The target is part of human Mucin-6 (MUC6), a secreted mucin that helps form the stomach's protective mucus. Its binding site combines strand residues, several of them hydrophobic, with loops rich in polar and charged side chains.

Target sequence: GHCSLEGGSFVTTFDARPYRFHGTCTYILLQSPQLPEDGALMAVYDKSGVSHSETSLVAVVYLSRQDKIVISQDEVVTNNGEAKWLPYKTRNITVFRQTSTHLQMATSFGLELVVQLRPIFQAYVTVGPQFRGQTRGLCGNFNGDTTDDFTTSMGIAEGTASLFVDSWRAGNCPAALERETDPCS

Starting minibinder, 85 residues: SMKRIRVYIEVEGDPEKIEEAALKIEEIAKELGVEVFVFVREEDGKTVVVIFVEGDEEKVKEFVERVREILKELGAKVEVEEEEL

The predicted pose of the binder on its target:
Amino acid sequence: GHCSLEGGSFVTTFDARPYRFHGTCTYILLQSPQLPEDGALMAVYDKSGVSHSETSLVAVVYLSRQDKIVISQDEVVTNNGEAKWLPYKTRNITVFRQTSTHLQMATSFGLELVVQLRPIFQAYVTVGPQFRGQTRGLCGNFNGDTTDDFTTSMGIAEGTASLFVDSWRAGNCPAALERETDPCS
Amino acid sequence: SMKRIRVYIEVEGDPEKIEEAALKIEEIAKELGVEVFVFVREEDGKTVVVIFVEGDEEKVKEFVERVREILKELGAKVEVEEEEL
């Protein structure tokens, strides 16, 4: 299964459903019982310098009980807040420079992440067949059916990307308040 | 040297009541300067809320104490596990 995060907040799910959203938060990209130690892959979005309304990917985060690996657009890789030299290895995860413009996180549990650093910060998520039907988040549910890929964190299938994406916020996120800054009142 | 910890909090209870408490939990995290991530997963047909919080040891422990009190008042079952970073 392949999920991509490209350009100005464009996402293509594991079931090949494309969508775009505008948000400035950390979002759950992928959760699954196949990820050990309550692992989750998350994506961080912030305002783009190109347009006031546009947002772009600024970091990808893998969080579990033991690790918080952050790959950010400044090309720094950290684990639990400490900068790491590449290649960087834990028991189950290796992060290394794939090319001059791409980093790769390979894992023993069927998750692979490739991050394009330049010219635009983009990410490509690959999961093995054991994940089929067992994923949740912005990358969809990987069940072969695009009609329910916009399923919220509460299990509701939505017709719009914005409601779906907002349900997958992973933390304290000021994005809704910033977007509701209103000249009217 | 300064000690940073991560705490994993697993919450089982009424998801609507836990969601209602979420704004208060987020405000506590901002007040204490700790980083929080909230995940929802299903386990055997039950909804489980998982909270990861990390930061300075003293601030994280205060966060956990205050959040545990909130969740207790809602009748939630709470499990806590600490990891030194």

Every structure and outcome here is computed rather than measured. Residues belong to the binder unless marked as the target's.

## Design 1

Glu35 forms a salt bridge with target Lys68, Val48 has no steady contact, and Phe52 rests against target Leu63, Ser64 and Arg65. Do E35D, V48T and F52L compromise predicted binding relative to the start?

Yes, they do, and the start remains the running best. This variant cannot be placed reliably on the target, so contacts cannot explain the loss.

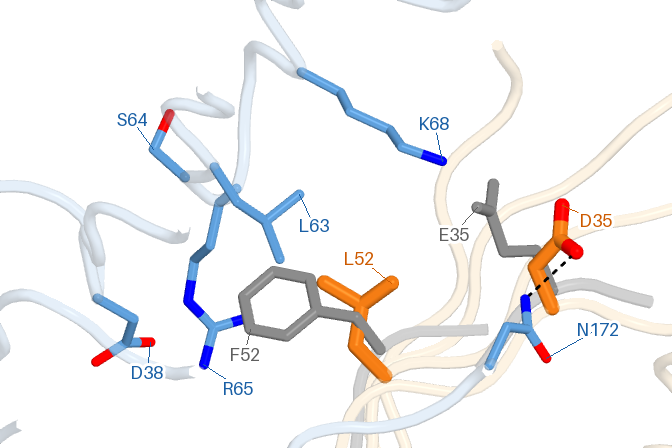
F52L and E35D, with old side chains gray, new ones orange, and target residues, including Leu63, Arg65 and Lys68, blue. Dashes in these pictures mark polar contacts in a single prediction; the text follows the consensus of the predictions, so the two can differ.

## Design 2

Leu23 has no steady partner, while Phe52 lies against target Leu63, Ser64 and Arg65. Does pairing L23Y with F52L sacrifice binding strength?

No, predicted strength is preserved, though neither substitution is kept. Tyr23 only grazes the target, and Leu52 retains just target Leu63. A new salt bridge from Glu10 to target Arg65 may offset the lost packing.

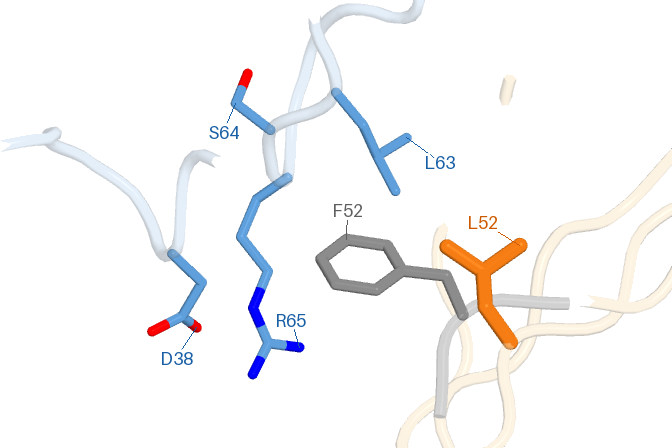
F52L beside target Asp38, Leu63, Ser64 and Arg65.

## Design 3

How should F52Y, which adds a hydroxyl to the ring touching target Leu63, Ser64 and Arg65, rank against the running best?

Level with it in predicted binding, so Phe52 stays. Tyr52 keeps that packing and hydrogen-bonds to the backbone of target Glu37, Asp38 and Arg65. Those bonds may only repay the cost of taking the hydroxyl out of water.

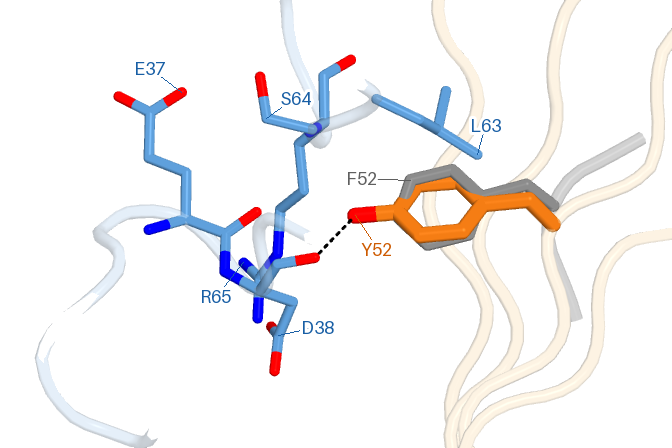
F52Y with target Glu37, Asp38, Leu63, Ser64 and Arg65.

## Design 4

Val40's backbone hydrogen-bonds to target Arg136, and Phe52 still covers target Leu63 through Arg65. What would you expect from V40I with F52L?

Expect stronger binding, probably; this becomes the running best. Ile40 contacts target Ser153, and its backbone bond moves to target Gln31. Leu52 touches target Leu63, and Glu10 pairs with target Arg65. Since F52L brings no gain alongside L23Y, Ile40 may contribute, but it is not tested alone.

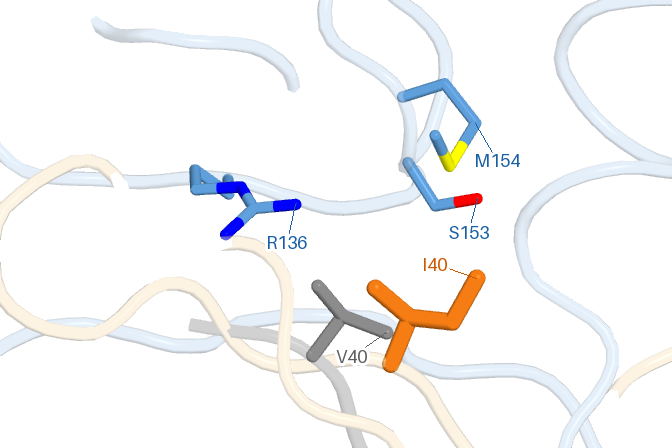
V40I near target Arg136, Ser153 and Met154.

## Design 5

Arg6 hydrogen-bonds to target Ser64, Arg65 and Asn80, Ile40 engages target Gln31 and Ser153, and Glu54 forms a salt bridge with target Lys68. Do R6Y, I40V and E54T compromise binding?

Yes, predicted binding falls sharply, and all are discarded. No dependable bound arrangement emerges. Removing two charged side chains that have target partners is a plausible cause, though their roles are not separated.

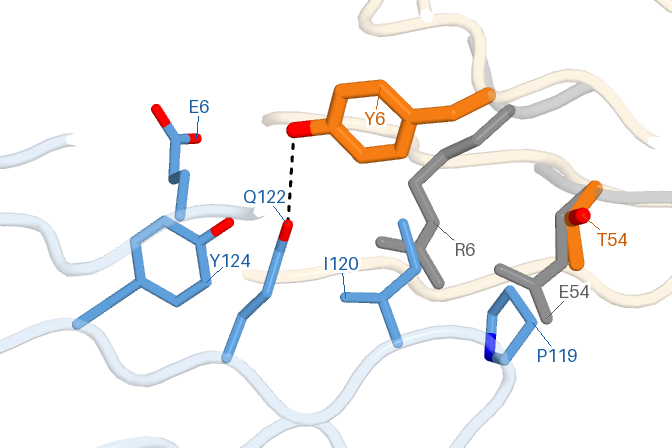
R6Y and E54T, with the old binder laid onto the new pose, near target Glu6, Pro119, Ile120, Gln122 and Tyr124.

## Design 6

Lys30 brushes target Asn172, and Glu42 forms a salt bridge with target Arg136. Do K30N and E42Q sacrifice binding strength?

Yes, predicted strength is sacrificed, and the running best stands. Asn30 hydrogen-bonds to target Asn172, but neutral Gln42 only skims target Arg136, and Ile40 loses its bond to target Gln31. These losses may outweigh the helix's new contacts.

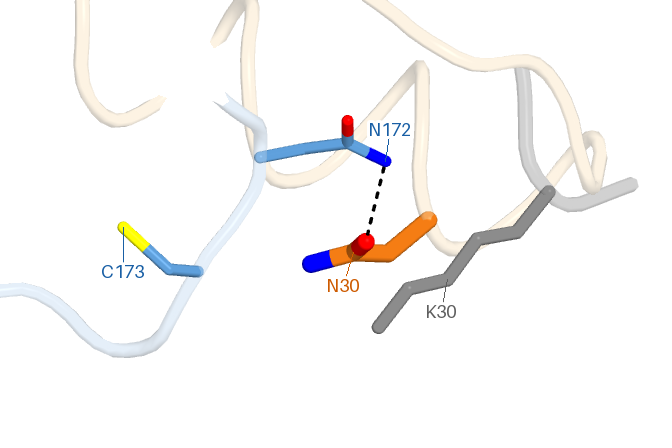
K30N beside target Asn172 and Cys173.

## Design 7

Phe39 sits against target Ile28 and Ala170, and Ile40 meets target Gln31 and Ser153. Where should a variant with F39Y and I40V rank?

Level with the running best in computed binding, and it is not adopted. Tyr39 keeps the ring's partners and adds target Met42, while Val40 retains the isoleucine's contacts. This suggests that the extra carbon at position 40 is dispensable.

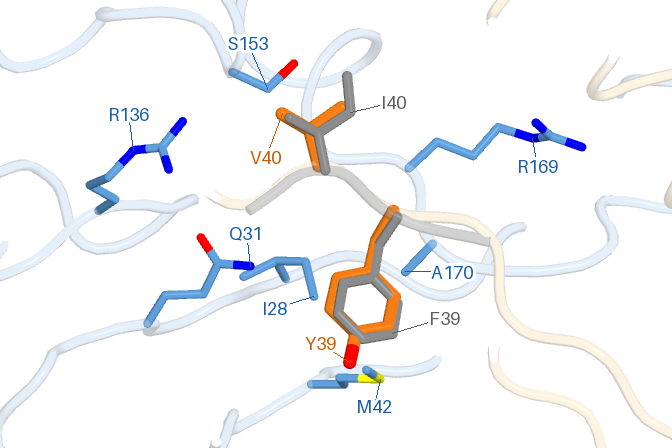
F39Y and I40V among target Ile28, Gln31, Met42, Ser153 and Ala170.

## Design 8

Tyr8 touches target Arg65 and hydrogen-bonds to the backbone of target Ser64; Ile40 contacts target Gln31 and Ser153. What would you expect if Y8W and I40V were applied?

Probably stronger binding, by the prediction, and both carry forward. Trp8 gives up the hydrogen bond but spreads across target Leu63, Ser64 and Arg65. With the contacts at position 40 unchanged, the broader ring is the likelier source of the gain.

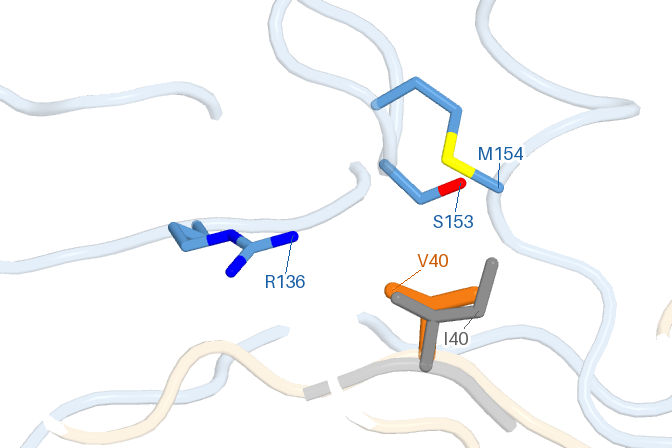
I40V near target Arg136, Ser153 and Met154.

## Design 9

Trp8 covers target Leu63 through Arg65, while Val36 lightly touches target Ala170 and Asn172. Do W8Y and V36I compromise binding relative to the running best?

Yes, the predicted loss is large, so neither stays. Tyr8 regains its bond to target Ser64 but packs only against target Arg65, and Ile36 remains peripheral. Phe39, Val40 and Glu54 also lose packing. Both the smaller ring and a strand disturbed by Ile36 could contribute.

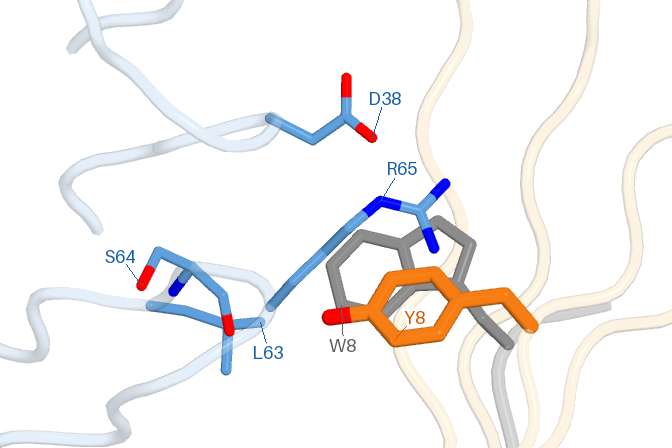
W8Y with target Asp38, Leu63, Ser64 and Arg65.

## Design 10

Trp8 spans target Leu63 through Arg65, Phe37 contacts target Thr26, Met42 and Ala170, and Leu52 meets target Leu63. Do W8Y, F37I and L52F sacrifice binding strength?

Yes, much predicted strength is lost, and the running best is unchanged. Tyr8 contacts target Asp38 and Arg65, Ile37 trades target Thr26 for target Leu63, and Phe52 regains its starting partners. Losing aromatic surface at positions 8 and 37 may loosen the hydrophobic fit.

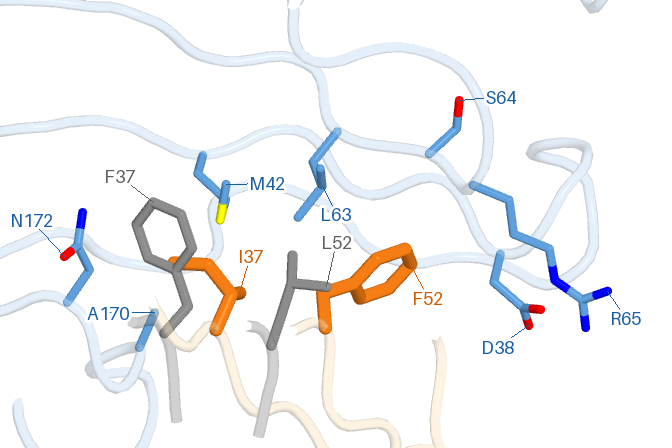
F37I and L52F near target Met42, Leu63, Ser64, Arg65 and Ala170.

## Design 11

Ala22, in the first helix, has no steady contact, and Leu52, on the third strand, touches only target Leu63. How should A22S with L52W rank against the running best?

Above it in predicted binding, and both are kept. Trp52 and Phe37 now each lie against target Leu63 and Lys68, although Glu54 loses its salt bridge to that lysine. Ser22 finds no partner, so the gain probably comes from the larger ring covering the leucine and the lysine's nonpolar stem.

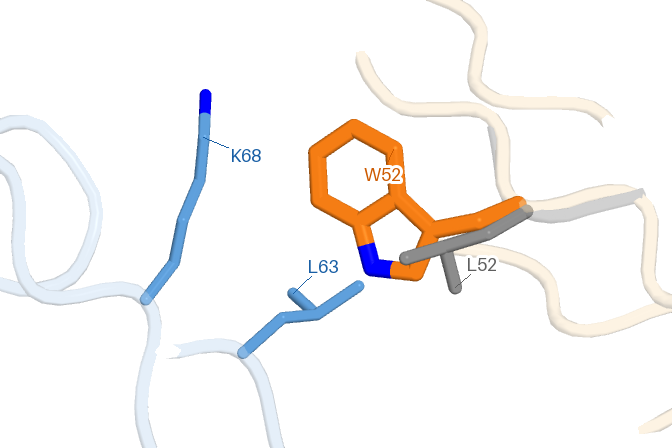
L52W beside target Leu63 and Lys68.

## Design 12

Val38 shares a backbone hydrogen bond with target Ala170, and Arg41 forms a salt bridge with target Asp38 while lying near target Arg65. What would you expect from V38M and R41H?

Expect weaker binding, most likely; both are dropped. Met38 preserves the backbone bond, but His41 offers target Asp38 only a hydrogen bond, and Trp8 slips off target Leu63 and Ser64. The lost charge pair and shifted packing may explain the decline.

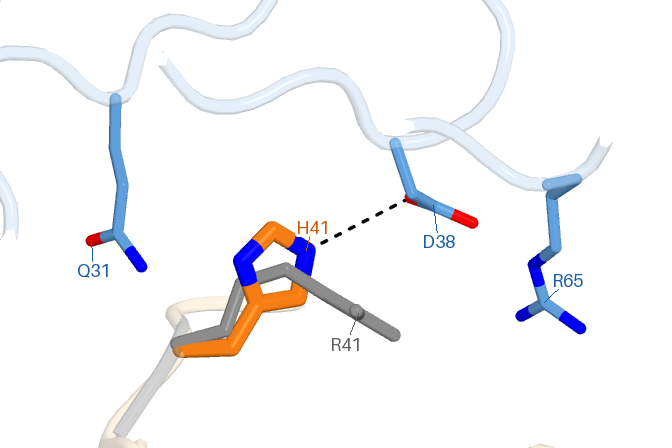
R41H with target Gln31, Asp38 and Arg65.

## Design 13

Glu19 grazes target Met154 and Ser167, Thr47 grazes the same methionine, and Phe39 contacts target Ile28, Leu63 and Ala170. Do E19L, F39Y and T47L compromise binding?

No, the prediction matches the running best, which stays. Leu47 settles against target Met154, Leu19 hardly reaches it, and Tyr39 loses target Leu63. The gains, including a salt bridge from Glu26 to target Arg169, may be minor or offset by that loss.

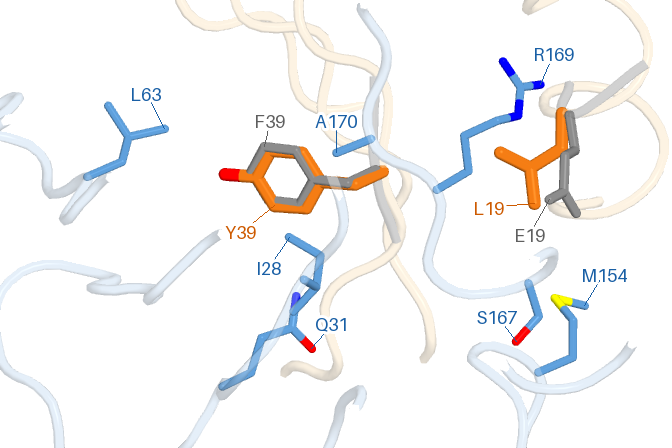
F39Y and E19L among target Ile28, Leu63, Met154, Ser167 and Ala170.

## Design 14

Does L23D, which puts a charge at a helix position with no steady target contact, sacrifice binding strength?

No, modelled strength is preserved, and Leu23 is retained. Asp23 likewise has no partner, which probably explains the tolerance and fits the neutral result for the design containing Tyr23.

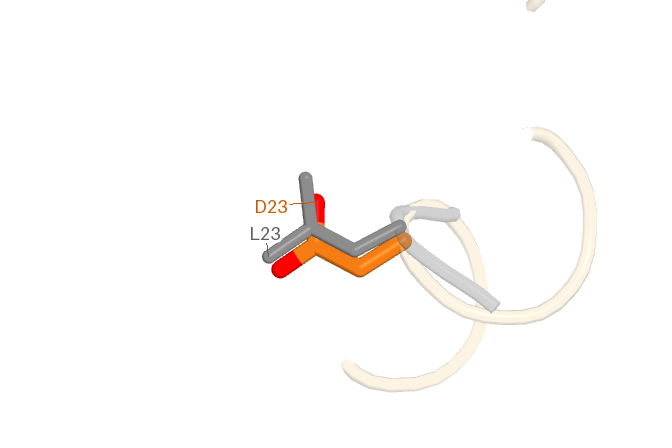
L23D, with no target residue close enough to be drawn.

## What does this target want from a binder?

The overall best is Design 11, which differs from the start by Y8W, A22S and F52W. Its predicted binding is far better, and its interface is modelled with confidence.

Final sequence: SMKRIRVWIEVEGDPEKIEEASLKIEEIAKELGVEVFVFVREEDGKTVVVIWVEGDEEKVKEFVERVREILKELGAKVEVEEEEL

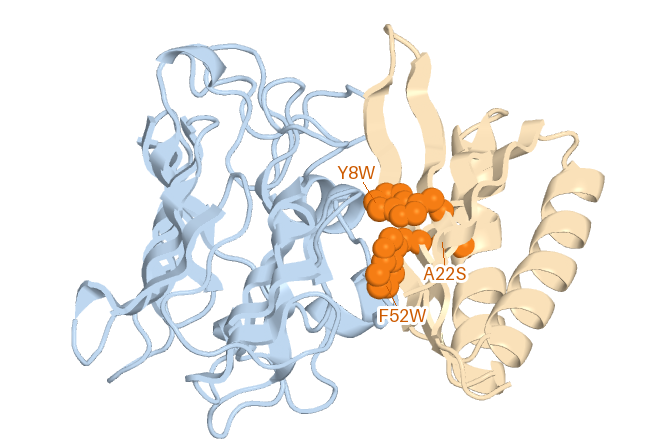
The whole final complex, with the target pale blue, the binder pale orange, and Trp8, Ser22 and Trp52 as orange spheres.

The predictions favor broad aromatic side chains around target Leu63: Trp8 extending to target Ser64 and Arg65, and Trp52 to target Lys68, though neither substitution is tested alone. Phe37 and Phe39 continue this surface over target Thr26, Ile28 and Met42, and tyrosine appears tolerated at position 39.

Along the second strand, they favor backbone hydrogen bonds from Val38 to target Ala170 and from valine or isoleucine at position 40 to target Gln31. Complementary charges surround these contacts: Arg41 with target Asp38, Glu42 with target Arg136, Glu35 with target Lys68, and Glu10 and Glu81 with target Arg65.

Judging from combined substitutions, the predictions disfavor shrinking Trp8 or Phe37, removing the charge of Arg41 or Glu42, and replacing Arg6 and Glu54 together. Extra hydrogen bonds or peripheral helix contacts are not enough to ensure a predicted gain.